Biochemist: The target is the CRISPR-associated endoribonuclease Cas2 from Alphaproteobacteria: MAYFVVSYDLQDEKDYPELWEEMDRLKAVKCLLSMYLVELNSTAKDVREHLSSYIDQDDRLMVIEFSKKPSYQKALAGTNNWVNPRFN

The starting binder is this nanobody: QVQLQESGGGLVQAGGSLRLSCAASGTTSGIIAMGWYRQAPGKEREFVATISISGFTYYADSVKGRFTISRDNAKNTVYLQMNSLKPEDTAVYYCAVLIKRDRIRRYWGQGTQVTVSS

Predicted complex (target, then binder):
């Protein structure tokens, strides 16, 4: 199992309901307005390729694997509940 | 137009195994993922497992470690190996494919019954 940051720039006028449904299904947490944290048995490359199917070709996407506890302030609701059990 | 043909359901005793198959045919360009959902009587259809075209897999917590999804890319066929079956796994299992053209759409098979007796 590995941890990933997923960050994106999407078109404001477009709707991405399948992307949001997929993030929920993967049990990702939205920690900032354009950023998710997720735990998967995968690689950053495979996660990016998978998620790229849920956005348009002109959208921007970055996936970063991380292993150390993130530092954040005023993250969105649910972020503590995702982070704290995974990092003692 | 895409057509999904499921097979491999049946009756099995608790602790047993089954392997489901689902073949996609017709206009299969744009498939980005294939997977399995299930619906028990009186319950809502629930997610079981998916595999993306790149090989990324994801499982519902209730089946992790017991079920394995795999795909034969050459045949547009997805498999679900179900081991250590429990009576709670009794349901109609539906194959699903996600196809992206101008938008993402989900298509469903007809379903195959899996019954696990105690």
């Amino acid at each position: 199992m590995a941890y990933f940051v997923v960050s994106y720039d999407l078109q404001d006028e477009k709707d991405y309901p399948e992307l949001w449904e997929e993030m929920d299904r993967l049990k990702a947490v939205k920690c900032l307005l354009s950023m998710y944290l997720v735990e998967l048995n995968s690689t950053a490359k495979d996660v990016r390729e998978h998620l790229s199917s849920y956005i348009d070709q002109d959208d921007r996407l970055m996936v970063i694997e991380f292993s150390k506890k993130p530092s954040y302030q005023k993250a969105l609701a649910g972020t503590n509940n995702w982070v704290n059990p995974r990092f003692n | 137009q895409v057509q999904l043909q499921e097979s491999g359901g049946g009756l099995v005793q608790a602790g047993g195994s089954l392997r489901l198959s689902c073949a996609a045919s017709g206009t299969t360009s744009g498939i980005i993922a294939m997977g399995w959902y299930r619906q028990a009587p009186g319950k809502e259809r629930e997610f079981v497992a998916t595999i993306s075209i790149s090989g990324f897999t994801y499982y519902a917590d209730s089946v992790k470690g017991r079920f394995t999804i795999s795909r034969d890319n050459a045949k547009n066929t997805v498999y679900l190996q179900m081991n250590s079956l429990k009576p709670e796994d009794t349901a109609v299992y539906y194959c699903a494919v996600l196809i992206k053209r101008d938008r993402i759409r989900r298509y469903w098979g007809q379903g195959t019954q899996v019954t696990v007796s105690s």

Structural biologist: All the structures and binding changes here are computed predictions, not measurements.

Biochemist: Numbering sequentially along each chain, the first round changes the binder's I to F at position 32 and S to G at position 52. What happens?

Structural biologist: The pair is expected to reduce affinity sharply. I32 in CDR1 rests against target S53, while S52 in CDR2 grazes target H50. The phenyl ring may be too bulky, but the variant has no reliable pose to show this. The starting design remains the incumbent.

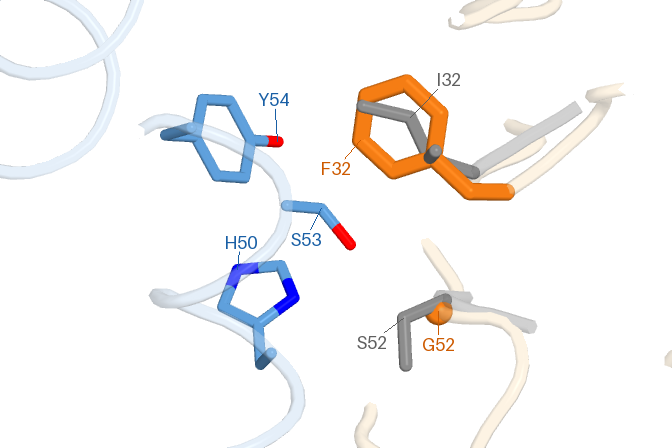
I to F at position 32 and S to G at position 52, overlaid on the earlier pose, with old side chains gray, new ones orange and target H50, S53 and Y54 blue. The close-ups each come from a single predicted structure, whose polar contacts are dashed; a bond that most other predictions lack is treated as absent in the text.

Biochemist: What about S to T at position 54 with R to K at position 106?

Structural biologist: That is expected to enhance affinity, and both swaps carry forward. In CDR3, R106 has no stable partner, whereas K106 forms a salt bridge with target E21. Binder T54, like the serine, only brushes target E49 and H50, and binder I32 gains packing on target Y54. Either swap could be responsible.

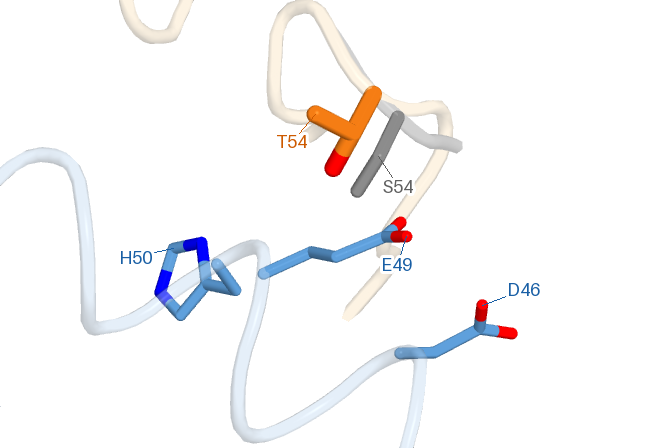
S to T at position 54, beside target D46, E49 and H50.

Biochemist: And K to R at both positions 100 and 106?

Structural biologist: Those are expected to reduce affinity, so the incumbent stays. R100 keeps the lysine's hydrogen bonds to the backbone of target S53 and I55, adding packing and a salt bridge with target D56. Either residue at 106 pairs with target E21. These contacts don't explain the loss.

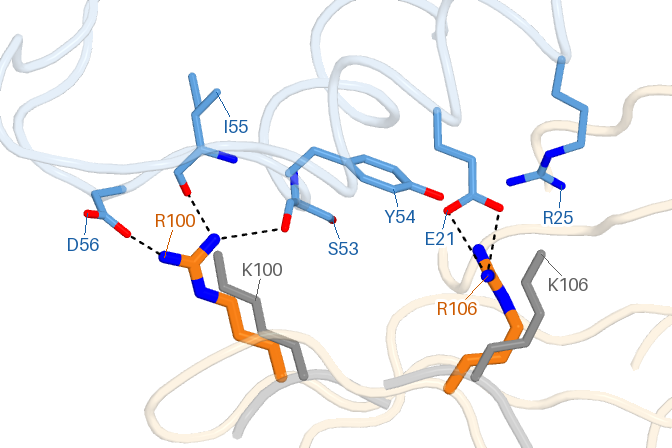
K to R at positions 100 and 106, with target E21, S53, I55 and D56.

Biochemist: How about S to G at position 52, K to R at position 100 and I to H at position 104?

Structural biologist: This trio is expected to enhance affinity greatly and gives the new incumbent. H104 gives up the isoleucine's packing on target E18 and Y54. R100 now lies against those residues and target I55, hydrogen bonds to the Y54 and I55 backbone, and pairs with D56. Binder R101 also reaches target E18 and D56, and binder R105 meets target P17, while G52 still just grazes target H50. CDR3 seems to resettle with its arginines against acidic residues, though no single swap can take the credit.

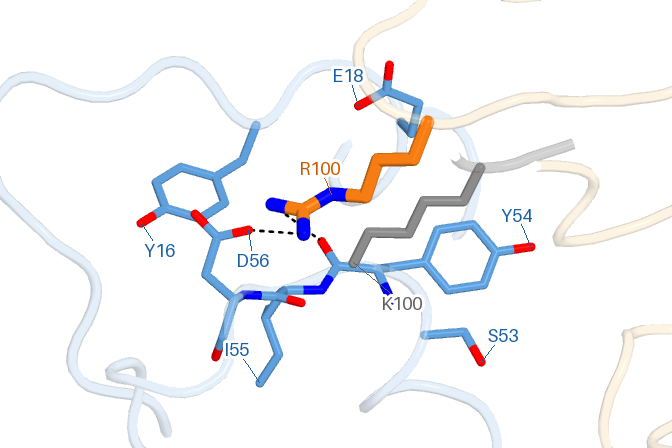
K to R at position 100, among target E18, Y54, I55 and D56.

Biochemist: What comes of Y to G at position 58 and R to K at position 101?

Structural biologist: They are expected to reduce affinity substantially, and neither is kept. Y58 in CDR2 covers target R25, L26 and L40 and hydrogen bonds to the L26 backbone; glycine hardly reaches R25. K101 loses the arginine's salt bridge with target D56 and its hydrogen bond to the D15 backbone. Both losses plausibly matter.

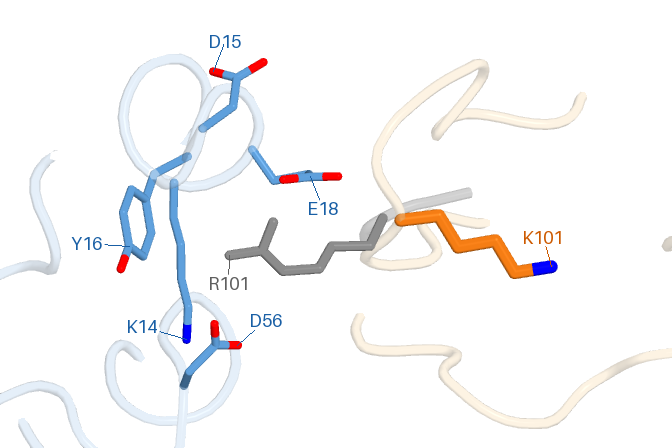
R to K at position 101, near target K14, D15, E18 and D56.

Biochemist: Then I to Q at position 53 with Y to A at position 58?

Structural biologist: A large reduction in affinity is expected, leaving the incumbent in place. Binder I53 only skims target S53, so the likelier cause is that alanine cannot span target R25, L26 and L40 as tyrosine does. The variant can't be placed with confidence.

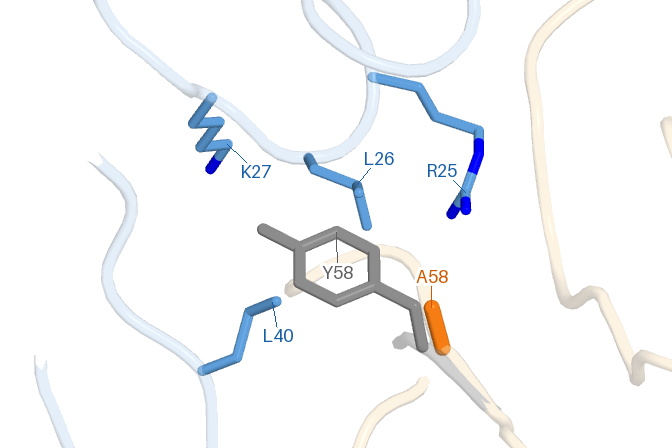
Y to A at position 58, with target R25, L26, K27 and L40.

Biochemist: What do F to Y at position 56 and R to W at position 105 do?

Structural biologist: They are expected to reduce affinity severely and are dropped. Binder F56 sits against target L26, L40 and H50, where an added hydroxyl might be costly to bury. Binder R105 rests on target P17 and E18 and makes a salt bridge with E21, which tryptophan cannot form. The new contacts are uncertain.

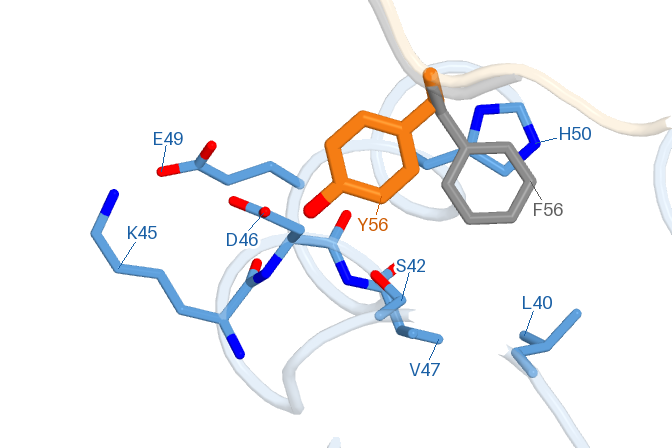
F to Y at position 56, overlaid on the earlier pose near target L40, S42 and H50.

Biochemist: And T to I at position 50 with F to G at position 56?

Structural biologist: This round is expected to reduce affinity greatly, so nothing carries forward. T50 in CDR2 touches target R25, and isoleucine replaces its hydroxyl with nonpolar bulk. Glycine removes the ring that covers target L26 and L40. No dependable pose emerges, but lost hydrophobic packing is a reasonable guess.

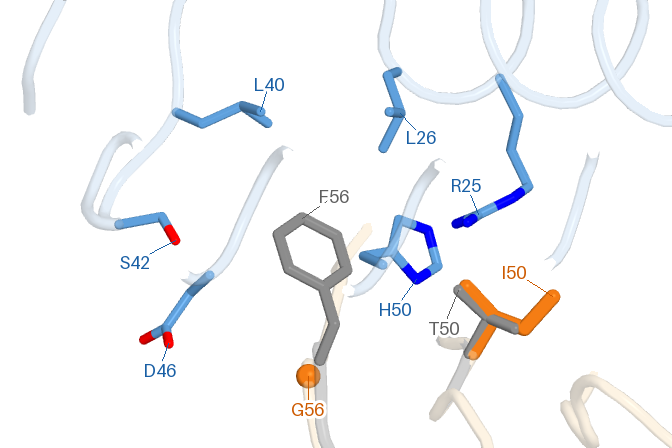
F to G at position 56 and T to I at position 50, overlaid on the earlier pose by target R25, L26, L40 and H50.

Biochemist: How do I to A at position 32, I to K at position 53 and R to K at position 101 fare?

Structural biologist: Together they are expected to reduce affinity steeply, and the incumbent holds. A32 keeps target S53 but loses Y54, and neither lysine finds a lasting partner. The binder shifts, its R103 picking up target Y54, I55 and D56 while its R100 lets go of E18 and Y54. That exchange apparently fails to compensate.

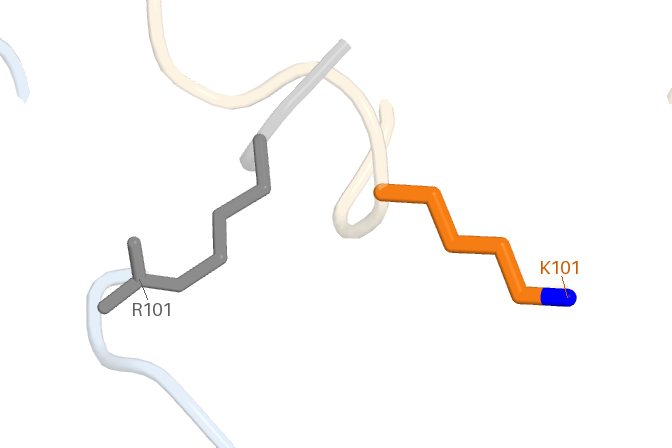
R to K at position 101, with the old binder laid onto the new pose and no target residue near enough to draw.

Biochemist: What about I to L at position 32 and L to T at position 98?

Structural biologist: Expect a much lower affinity; both are discarded. Binder I32 contacts target S53 and Y54, and L98 in CDR3 contacts target E18 and Y54. Leucine branches differently from isoleucine, and threonine is shorter and more polar than leucine, so the fit around that tyrosine may suffer. The variant's pose is unresolved.

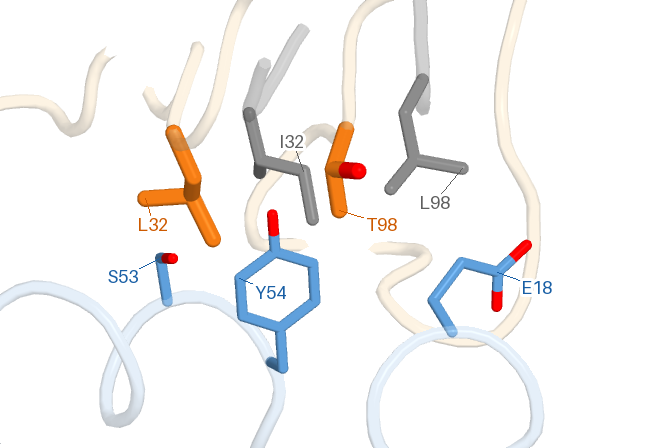
I to L at position 32 and L to T at position 98, with target E18, S53 and Y54.

Biochemist: Next, T to R at position 54 with I to L at position 99?

Structural biologist: These swaps are expected to reduce affinity heavily and aren't retained. Binder T54 lightly touches target E49, H50 and S53, and binder I99 just reaches target E18. Such faint contacts don't account for the result, and there is no trustworthy new pose to consult.

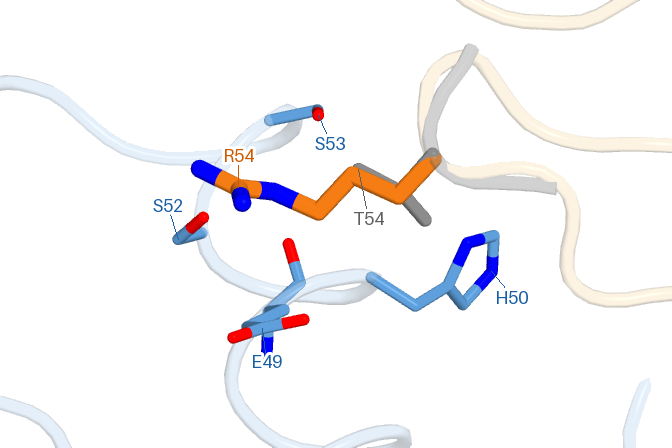
T to R at position 54, overlaid on the earlier pose beside target E49, H50 and S53.

Biochemist: And G to A at position 52 with R to G at position 101?

Structural biologist: The combination is expected to reduce affinity sharply, so the incumbent stands. Alanine adds a methyl near target H50, while glycine removes the side chain that reaches target D56 and the D15 backbone. Glycine could also loosen CDR3, though the variant's placement is too uncertain to tell.

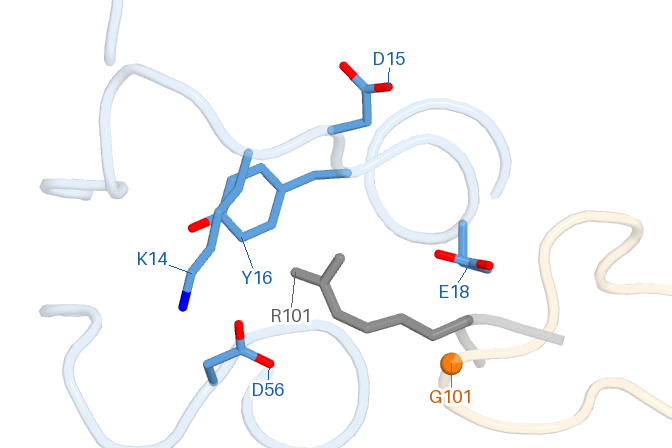
R to G at position 101, overlaid on the earlier pose near target D15, E18 and D56.

Biochemist: What follows from R to M at position 100 and R to Y at position 101?

Structural biologist: A major reduction in affinity is expected, and both arginines stay. Each pairs with target D56, which neutral methionine and tyrosine cannot do. With no convincing pose, I can only infer that bulk is no substitute for positive charge here.

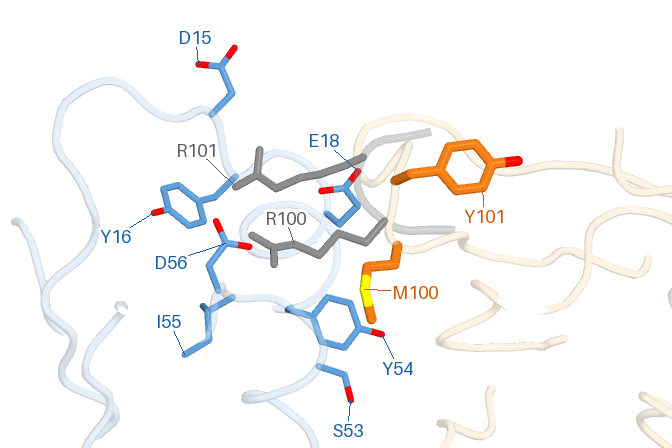
R to M at position 100 and R to Y at position 101, overlaid on the earlier pose among target E18, Y54, I55 and D56.

Biochemist: How about D to S at position 102 with K to R at position 106?

Structural biologist: This pair is expected to enhance affinity and joins the incumbent. K106 by now only grazes target E21, whereas R106 forms a salt bridge with it. Binder I53 and T54 also settle against target S53 and E49, respectively. Neither residue at 102 makes a steady contact, but removing a negative charge may suit this acidic surface. R106 also appears in a losing round, so arginine there isn't automatically better.

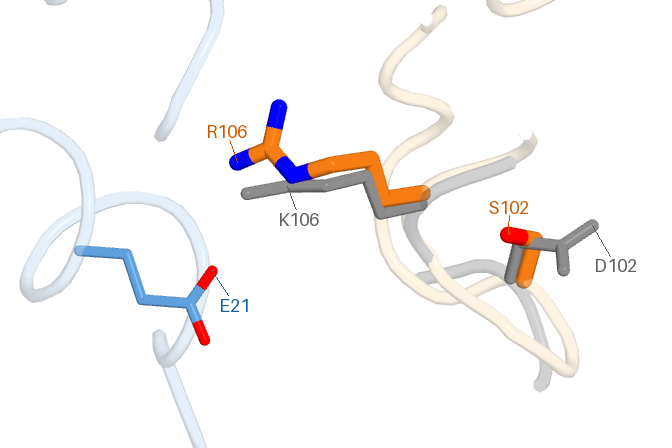
K to R at position 106 and D to S at position 102, with target E21.

Biochemist: What of G to Y at position 52, T to G at position 54 and Y to T at position 58?

Structural biologist: They are expected to reduce affinity greatly and are set aside. Tyrosine at 52 might crowd target H50, glycine lacks the side chain that meets target E49, and threonine is probably too short to cover target R25, L26 and L40. No firm pose separates these possibilities.

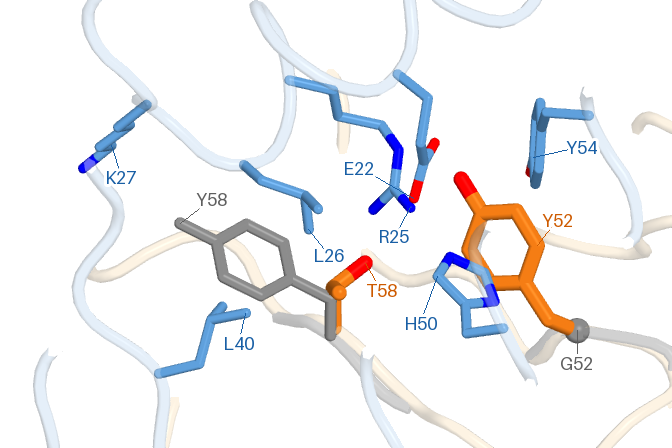
Y to T at position 58 and G to Y at position 52, overlaid on the earlier pose by target R25, L26, L40 and H50.

Biochemist: And T to V at position 54, Y to G at position 58 and R to K at position 100?

Structural biologist: That set is expected to reduce affinity strongly, so the incumbent is unchanged. V54 packs against target H50 as well as E49, but G58 gives up nearly all the tyrosine's contacts. K100 keeps the salt bridge with target D56 yet loses the one with E18, perhaps because lysine lacks arginine's broad charged group.

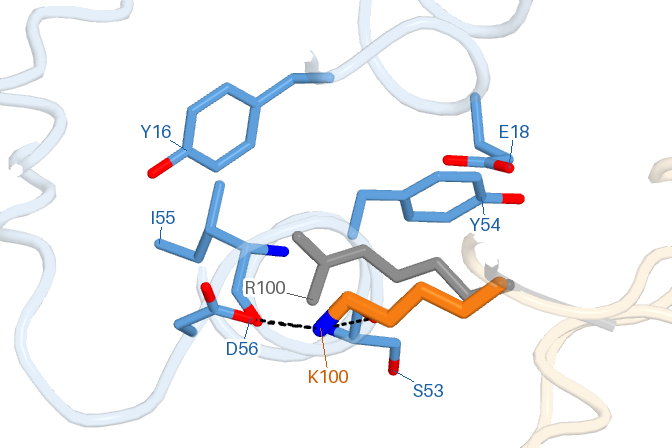
R to K at position 100, among target E18, Y54, I55 and D56.

Biochemist: What about I to S at position 53, T to S at position 54 and Y to F at position 58?

Structural biologist: These are expected to reduce affinity by a wide margin, and none is adopted. The serines trim side chains that rest on target S53 and E49. Phenylalanine keeps the ring but lacks the hydroxyl that presumably bonds to the target's L26 backbone. Any of these could matter, and the new pose is uncertain.

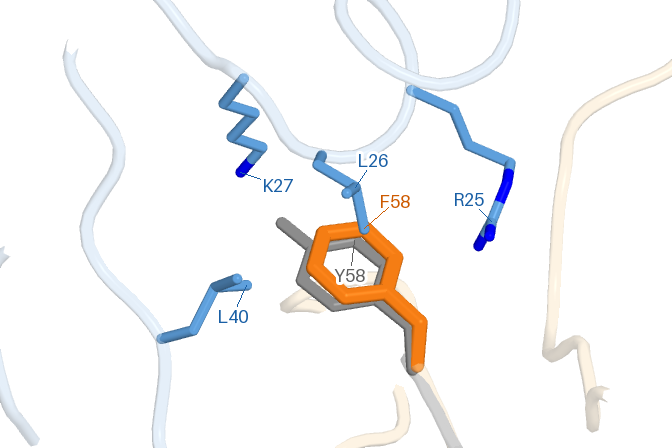
Y to F at position 58, overlaid on the earlier pose near target R25, L26 and L40.

Biochemist: Which design comes out best?

Structural biologist: The incumbent from round fourteen, with T54, G52, R100, S102 and H104, and with position 106 back to its original arginine. Together these swaps are expected to enhance affinity greatly over the start, and the interface is confidently predicted.

Its sequence is: QVQLQESGGGLVQAGGSLRLSCAASGTTSGIIAMGWYRQAPGKEREFVATIGITGFTYYADSVKGRFTISRDNAKNTVYLQMNSLKPEDTAVYYCAVLIRRSRHRRYWGQGTQVTVSS

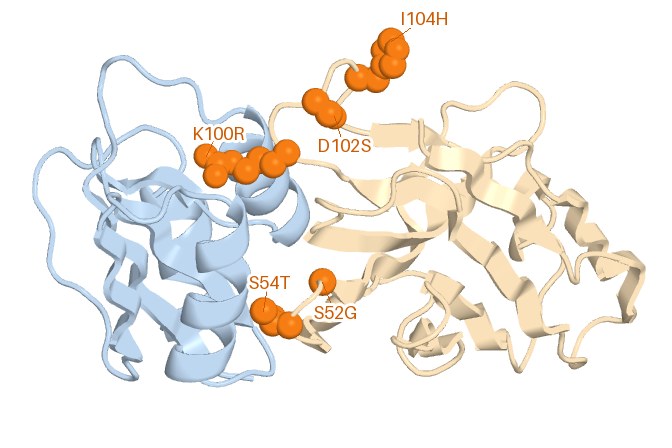
The final complex, with the target pale blue, the binder pale orange and side chains that differ from the start as orange spheres.

Biochemist: So what does this target want from a binder?

Structural biologist: The predictions favor a positively charged CDR3, with R100 bridging target E18 and D56, R101 reaching target D56, and R105 and R106 pairing with target E21. They favor aromatic F56 and Y58 over target L26 and L40, with the tyrosine also bonding to the backbone, and aliphatic I32 and L98 against target Y54. Binder F47 and T50 hold target R25, and binder D61 pairs with target K27, although the two framework residues, F47 and D61, are never varied.

They argue against shrinking the aromatics, replacing the arginines at 100 and 101, or putting large side chains at binder positions 52 and 54. Every round that replaces Y58 or R101 is predicted to fare far worse. Since the swaps always come in groups, these preferences are inferred from combinations.